# Mutating a nanobody against a Paenisporosarcina PH domain-containing protein

The surface covered by this nanobody (VHH) lay across several strands and adjoining helices of its target, a PH domain-containing protein from Paenisporosarcina. It mixed aromatic and aliphatic side chains with lysines and polar amides. All structures and binding outcomes described here were computed, not measured.

Target sequence: MDNNQIPSAVNKDFLTKELGLIQHLNTTIFKKRDFFVLSPSVQNKSNGFDLREVSLNKYNRVAHNGYLLIRYKERFLIAKLANFRKKMMREELKATSTSKTSHWKFIVKETPTLHVVCQTDSDETYPLQEPSSNQLIKFFQ

Starting nanobody: QVQLQESGGGLVQPGGSLRLSCAASGTDDFGIWMGWYRQAPGKERELVASITFNGRTIYAESVEGRFTISRDNVKNTLYLQMNSLKPEDTAMYYCRDLLTDSWGQGTQVTVSS

Folding the sequences together gives this model.
Amino acid sequence: MDNNQIPSAVNKDFLTKELGLIQHLNTTIFKKRDFFVLSPSVQNKSNGFDLREVSLNKYNRVAHNGYLLIRYKERFLIAKLANFRKKMMREELKATSTSKTSHWKFIVKETPTLHVVCQTDSDETYPLQEPSSNQLIKFFQ
Amino acid sequence: QVQLQESGGGLVQPGGSLRLSCAASGTDDFGIWMGWYRQAPGKERELVASITFNGRTIYAESVEGRFTISRDNVKNTLYLQMNSLKPEDTAMYYCRDLLTDSWGQGTQVTVSS
């Protein structure tokens, strides 16, 4: 069965076909000119996602115009990557050492407003903006 | 919810200068894509200038070279420096968050002798 009506945030097609971003290898990193877009998918019931340190090591704040673009269910949520990294991705906020890969764990929350919560420190939160698909197309032109 | 408040409008002679400000509240992360729009009597709102968090700017052709958009990400404030003002710059000027379509209430700029 061919399903031509895939919600834009559910998969990567919108990022590559409509925004013209180029996926870096098999990662959640997408690039276009100086844009650096870290785009995790959040489709699970816990609303959780991870960001890996190796992905952030590829981000150069001087050379890149960086964004966190979360594909949250059928919605797009966005934050400035430099600011998000500075507040939410400090060494002491990393997930426990039982993981073989260095990473941070987050949860998307909708109340009182859209934001991310750090799983290792629930006092650390970061607000999110929810642009439309058309706004994203214009923004990444 | 972001709230936007413009200030700095007024009456000025042709050739003069004004600096508009837009203060944002209700967010720790000042808008990723901010802009100034204007609406002259009997006309549609039009983009004057926009700026991204990283400082990329877009200007309307009619104001390029005369107006400068800037932002202070520490104070969460957007600015529009308007130089060499002309009577056709007379309009209500609005601050806008272009990603969320949030608008300020506007500040009047009048350029007349």
């Amino acid at each position: 069965m061919d399903n031509n009506q895939i919600p834009s945030a559910v998969n990567k097609d919108f990022l590559t076909k409509e925004l013209g971003l180029i996926q870096h290898l098999n990662t959640t990193i997408f690039k276009k000119r100086d844009f650096f877009v870290l785009s995790p998918s959040v489709q699970n019931k816990s609303n959780g996602f991870d960001l890996r340190e190796v992905s952030l090591n590829k981000y150069n704040r001087v050379a890149h115009n960086g964004y966190l673009l979360i594909r949250y269910k059928e919605r797009f949520l966005i934050a400035k990557l430099a600011n998000f990294r500075k507040k939410m991705m400090r060494e002491e906020l990393k997930a426990t050492s039982t993981s073989k890969t260095s990473h941070w764990k987050f949860i998307v929350k909708e109340t009182p407003t859209l934001h991310v919560v750090c799983q290792t420190d629930s006092d650390e939160t970061y607000p999110l903006q929810e642009p439309s698909s058309n706004q994203l197309i214009k923004f990444f032109q | 919810q972001v709230q936007l408040q413009e200030s700095g409008g007024g009456l000025v002679q042709p050739g003069g200068s004004l600096r508009l400000s837009c203060a944002a509240s209700g967010t720790d992360d000042f808008g990723i894509w901010m802009g100034w729009y204007r609406q002259a009597p009997g006309k549609e709102r039009e983009l004057v200038a926009s700026i991204t968090f990283n400082g990329r700017t877009i200007y309307a052709e009619s104001v390029e070279g005369r107006f400068t958009i800037s932002r202070d990400n520490v104070k969460n404030t957007l600015y529009l420096q308007m130089n060499s003002l002309k009577p056709e710059d007379t309009a209500m000027y609005y601050c806008r968050d272009l990603l969320t379509d949030s608008w300020g209430q506007g500040t009047q700029v009048t350029v007349s002798s």

Residues are numbered sequentially along each chain, not by an antibody scheme. In the starting model, the binder's CDR1 lay against the target's Tyr67, Ile78, Lys80 and Phe139, CDR2 reached toward Phe35 and Asn65, and CDR3 met Gln135. Each mutant was made from, and compared with, the working design, meaning the best one up to that point.

## L98V

The binder's Leu98, in CDR3, hydrogen-bonded through its backbone to the target's Gln135. Changing it to valine was predicted to diminish binding, and the mutation was dropped. The mutant could not be placed reliably on the target. Valine offers the same backbone groups, so its branching close to the main chain may have disturbed the loop that presented them.

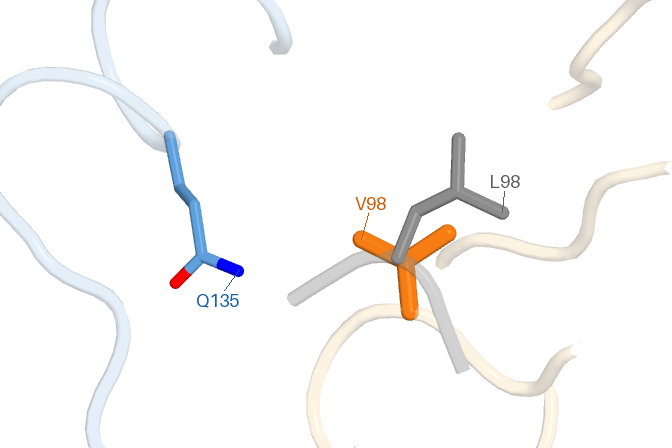
L98V beside the target's Gln135, with the old side chain in gray, the new one in orange and target residues in blue. In every panel, a dashed line is a polar contact in that particular model; only those that persist from model to model count as bonds in the text.

## W33F

Trp33 in the binder's CDR1 rested against the target's Lys138 and Phe139. With phenylalanine there, predicted binding was weaker, so tryptophan stayed. No dependable model of the complex emerged, but the smaller ring may have covered too little of these helical residues.

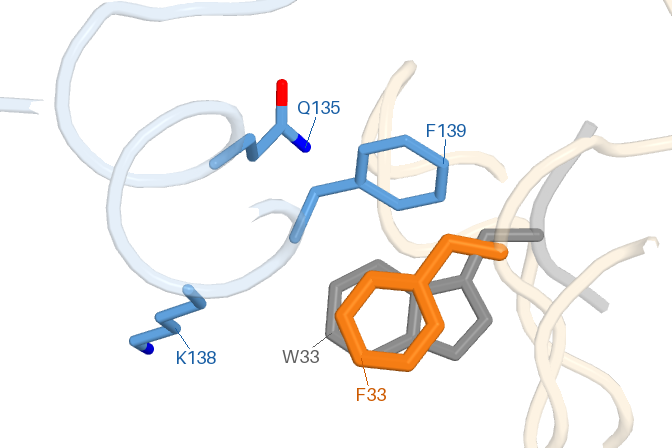
W33F with the target's Gln135, Lys138 and Phe139.

## G31I

The binder's Gly31, in CDR1, only grazed the target's Lys80 and Gln129. Predicted affinity fell when it became isoleucine, and glycine was kept. The mutant's position on the target was uncertain. A bulky side chain might have crowded the interface or denied the loop a conformation open to glycine.

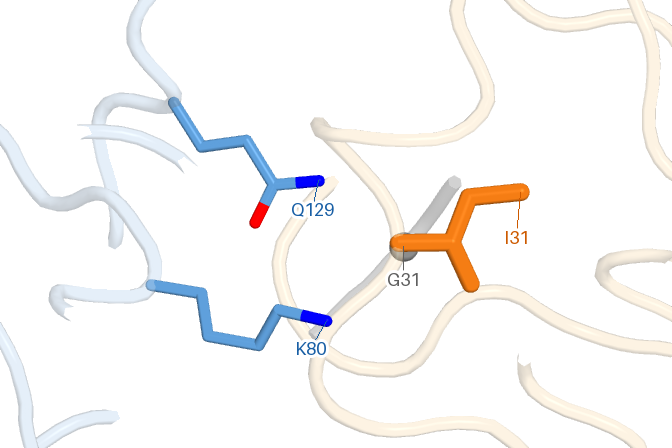
G31I near the target's Lys80 and Gln129.

## D97P

Asp97 in the binder's CDR3 made only glancing contact with the target's Gln129. Proline in its place was predicted to diminish binding and was not kept. The modelled arrangement was too uncertain to interpret, although proline removes a backbone NH and restricts the chain, which could have distorted the base of the loop.

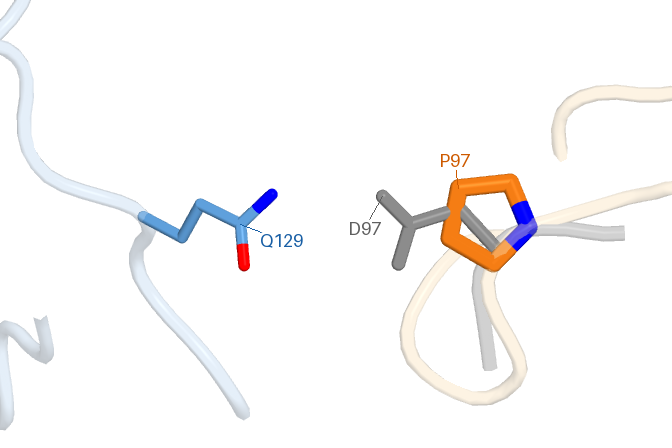
D97P near the target's Gln129, with the mutant laid onto the earlier design's pose.

## D29K

The binder's Asp29, in CDR1, formed a hydrogen bond with the target's Tyr126. Reversing its charge with lysine gave weaker predicted binding, leaving the starting sequence as the working design. No clear binding arrangement was found. Lysine cannot accept a hydrogen bond as a carboxylate does, and it may also have been repelled by nearby target lysines.

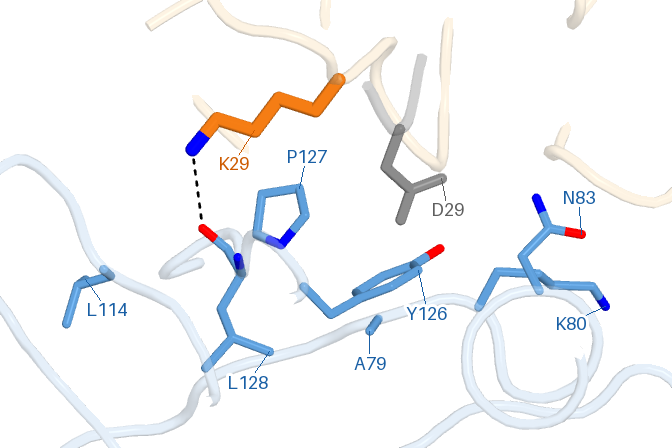
D29K among target residues including Lys80, Asn83 and Tyr126.

## F53D+L99I

Phe53 in the binder's CDR2 lay against the target's Lys80 and Asn83, while Leu99 in CDR3 made a backbone hydrogen bond to the target's Gln135. Together, aspartate at 53 and isoleucine at 99 were predicted to boost binding, and both entered the working design.

Asp53 packed against the target's Tyr67 and Lys80, with a hydrogen bond to the tyrosine and a salt bridge to the lysine. Ile99 kept the backbone bond and added packing against the target's Gln129 and Pro131. Either set of new contacts could have helped, and this mutant alone could not separate them.

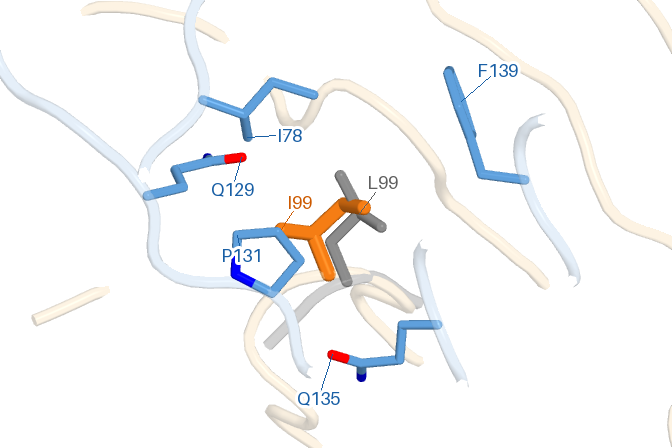
The L99I mutation with the target's Ile78, Gln129, Pro131, Gln135 and Phe139.

## D53T

The binder's Asp53, which engaged the target's Tyr67 and Lys80, was next changed to threonine. Predicted affinity fell sharply, and aspartate was retained. The mutant had no trustworthy placement. Threonine is small and polar but uncharged, which suggested that the carboxylate's charge or geometry mattered beside the lysine.

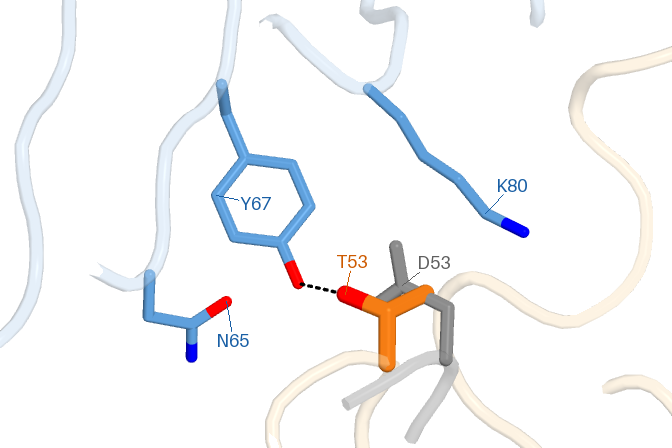
D53T with the target's Asn65, Tyr67 and Lys80.

## T100S

Thr100 in the binder's CDR3 packed against the target's Gln129. Serine, which lacks its methyl group, gave stronger predicted binding and was carried forward.

Ser100 itself hardly reached Gln129, but the binder's Asp97 now hydrogen-bonded to that glutamine. In CDR2, Arg56 gained a hydrogen bond to the backbone of the target's Gln141, while Asn54 lost its bond to the target's Asn65. The benefit was probably indirect, with the smaller side chain letting the loops settle differently.

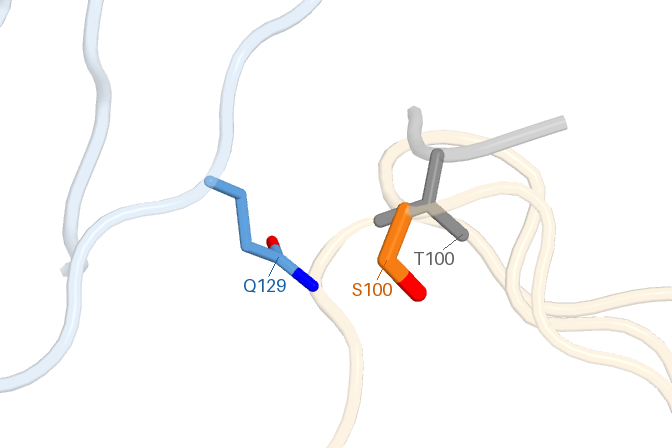
T100S beside the target's Gln129.

## I32L

The binder's Ile32, in CDR1, sat against the target's Tyr67, Ile78, Lys80 and Phe139. Predicted affinity rose with leucine, which joined the working design.

Leu32 kept the packing against Tyr67, Ile78 and Phe139 and made a backbone hydrogen bond to the target's Gln129. Neither it nor the binder's Asp53 packed against Lys80 any longer. Moving the branch point farther from the backbone may have suited this hydrophobic patch, though the contacts did not clearly explain the gain.

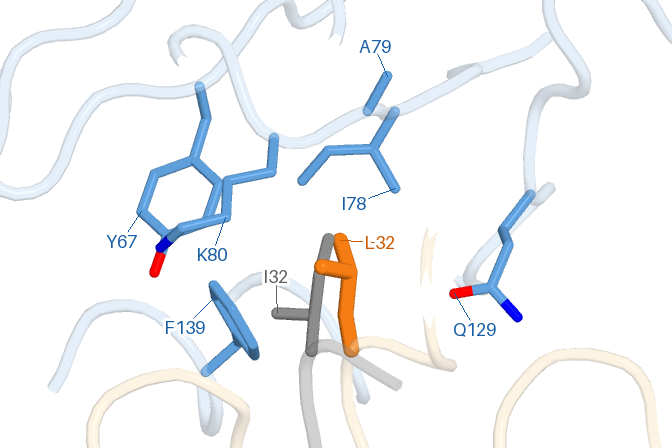
I32L with the target's Tyr67, Ile78, Ala79, Lys80, Gln129 and Phe139.

## N54W

Asn54 in the binder's CDR2 rested against the target's Asn65. Replacing it with tryptophan was predicted to boost binding, and the mutation was adopted.

Trp54 spanned the target's Phe35, Asn65 and Phe139 and hydrogen-bonded to the Phe139 backbone. The indole probably suited this site because it could cover aromatic surface while donating a hydrogen bond. Meanwhile, the binder's Leu32 regained packing against Lys80 and lost its bond to Gln129, so that bond appeared dispensable.

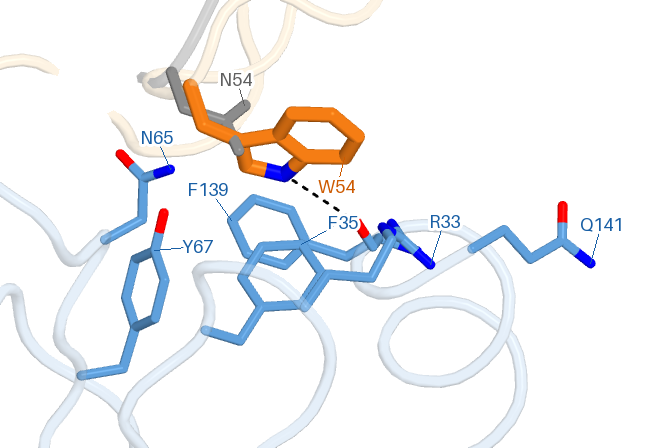
N54W among target residues including Phe35, Asn65, Tyr67 and Phe139.

## L32M+I99T

The binder's Leu32 touched the target's Tyr67, Ile78, Lys80 and Phe139, and its Ile99 touched the target's Gln129 and Pro131. With methionine at 32 and threonine at 99, predicted binding was much weaker. Neither mutation was kept.

Met32 had the same partners as leucine, whereas Thr99 kept Gln129 but lost Pro131. A salt bridge between the binder's Asp28 and the target's Lys87 also disappeared. The lost nonpolar contact with proline was a plausible cause, but a cost from the more flexible methionine could not be excluded.

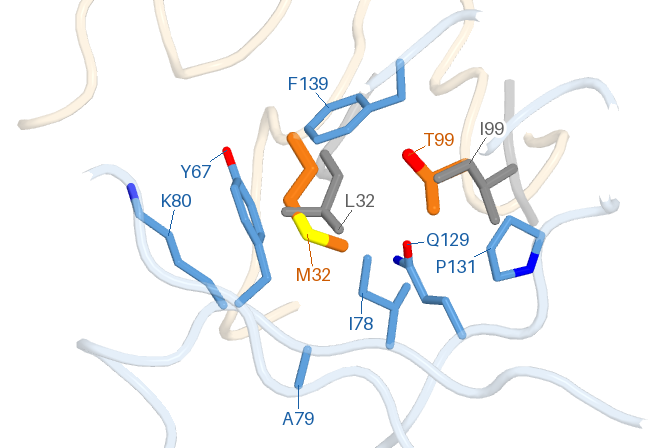
L32M+I99T with target residues including Tyr67, Ile78, Gln129, Pro131 and Phe139.

## D53F

In the working design, the binder's Asp53 hydrogen-bonded to the target's Tyr67 and packed against both Tyr67 and Lys80. Restoring the original phenylalanine was predicted to diminish binding greatly, so aspartate remained.

Phe53 retained only the Lys80 packing. In CDR1, Asp28 lost its salt bridge to the target's Lys87 and Asp29 its hydrogen bond to the target's Tyr126. This reversal isolated position 53 and supported a contribution from aspartate, probably through the Tyr67 bond and a charge suited to its neighbor Lys80.

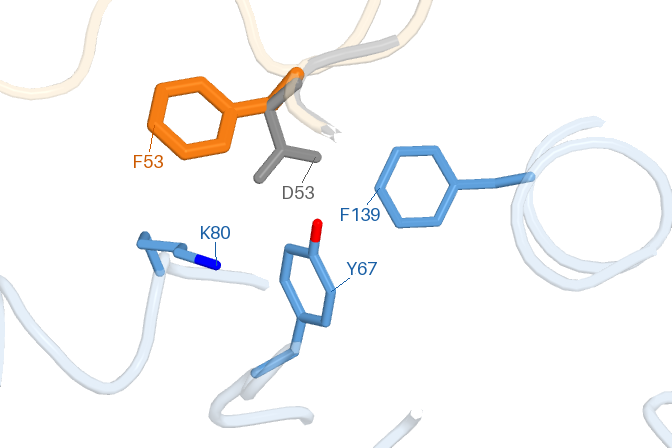
D53F with the target's Tyr67, Lys80 and Phe139.

## W54G+R56K

The binder's Trp54 covered the target's Phe35, Asn65 and Phe139, while its Arg56 hydrogen-bonded to the target's Gln141 and to the backbone of Lys138. Predicted affinity fell with glycine at 54 and lysine at 56, and the pair was discarded.

Gly54 merely brushed the target's Asn65 and Tyr67, and Lys56 bonded only to the Gln141 backbone. The binder's Leu32 picked up contacts with the target's Ala79 and Gln129, while Asp29 stopped packing against Tyr126. Losing the indole seemed a likely cost, but its share could not be separated from that of arginine.

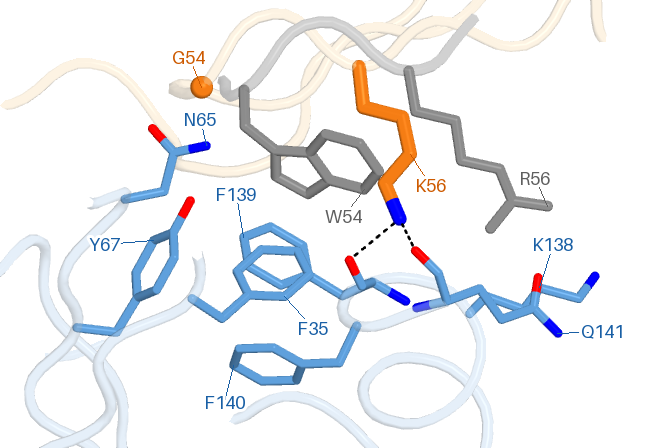
W54G+R56K with target residues including Phe35, Asn65, Lys138, Phe139 and Gln141.

## W33E

The binder's Trp33 by now lay against the target's Gln135, Lys138 and Phe139. Glutamate at this position gave far weaker predicted binding and was not adopted.

Glu33 made only marginal contact with Lys138, and the binder's Arg56 lost its hydrogen bond to the target's Gln141. An acid near a lysine did not ensure a salt bridge. Taken with W33F, this suggested that the helix called for tryptophan's broad ring surface.

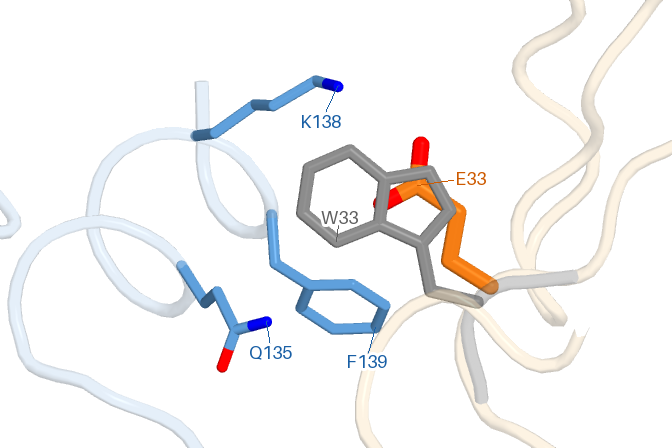
W33E with the target's Gln135, Lys138 and Phe139.

## T52L

Thr52 in the binder's CDR2 packed against the target's Phe139. Leucine left predicted binding about the same, and the working design kept threonine.

Leu52 also rested on Phe139, apparently gaining little from its greater size. Elsewhere, the binder's Asp28 gained packing against the target's Tyr126, and Leu32 traded Lys80 packing for a backbone bond to Gln129.

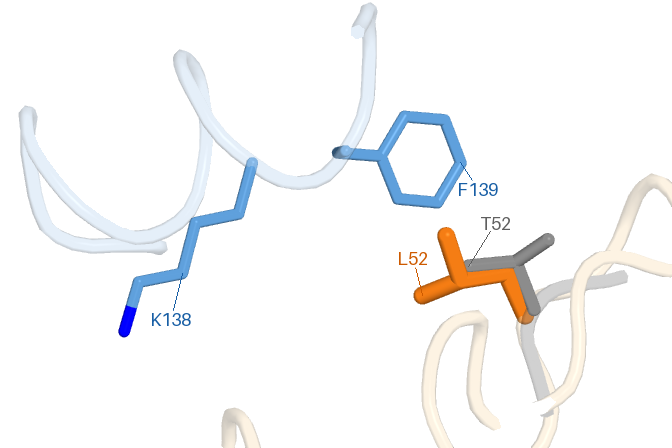
T52L beside the target's Lys138 and Phe139.

## I99N

The binder's Ile99, lying against the target's Gln129 and Pro131, was changed to asparagine. Predicted affinity fell steeply, and isoleucine stayed. The complex could not be modelled with confidence. A polar amide was probably a poor partner for the proline ring, in keeping with the mutant that carried threonine here.

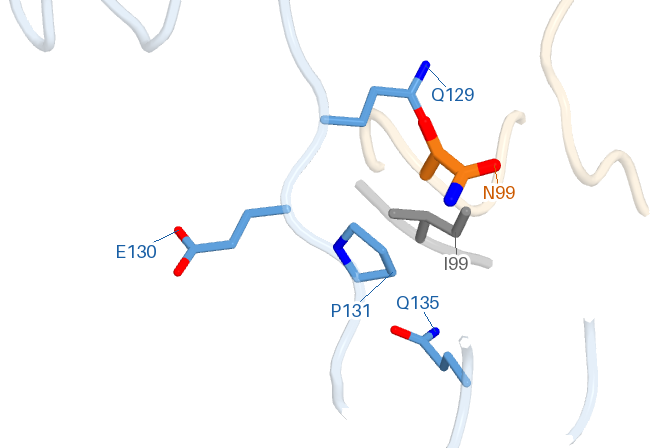
I99N with the target's Gln129, Glu130, Pro131 and Gln135.

## The resulting design

The best design overall carried I32L+F53D+N54W+L99I+T100S. Its predicted binding was far stronger than that of the starting nanobody, and its interface was modelled with confidence.

Final nanobody: QVQLQESGGGLVQPGGSLRLSCAASGTDDFGLWMGWYRQAPGKERELVASITDWGRTIYAESVEGRFTISRDNVKNTLYLQMNSLKPEDTAMYYCRDLISDSWGQGTQVTVSS

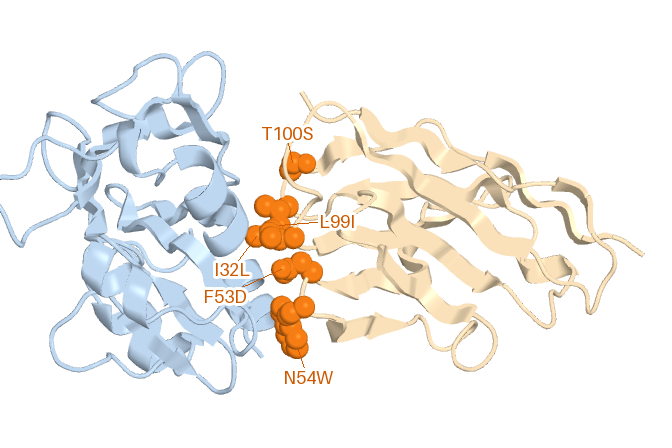
The whole final complex, with the target in pale blue, the binder in pale orange and side chains that differ from the start as orange spheres.

## What this target wants from a binder

The predictions favored nonpolar coverage around the target's Phe139. That meant leucine at binder position 32, reaching Tyr67 and Ile78, tryptophan at 33 along the helix bearing Gln135 and Lys138, and tryptophan at 54 toward Phe35 and Asn65. Position 52 tolerated either threonine or leucine.

Beside the target's Tyr67 and Lys80, the models preferred aspartate at binder position 53, and they preferred aspartate to lysine at 29, near Tyr126. The binder's Asp28 and Arg56 added polar contacts with the target's Lys87 and Gln141, though neither was mutated alone. In CDR3, the favored combination was Asp97 bonding to the target's Gln129, Leu98 presenting its backbone to Gln135, hydrophobic Ile99 against Pro131, and a small serine at 100.

The predictions argued against smaller or acidic replacements for the binder's Trp33, threonine or phenylalanine at 53, lysine at 29 and polar side chains at 99. They also disfavored isoleucine at 31, proline at 97 and valine at 98, where little side-chain contact was at stake and loop shape may have mattered more.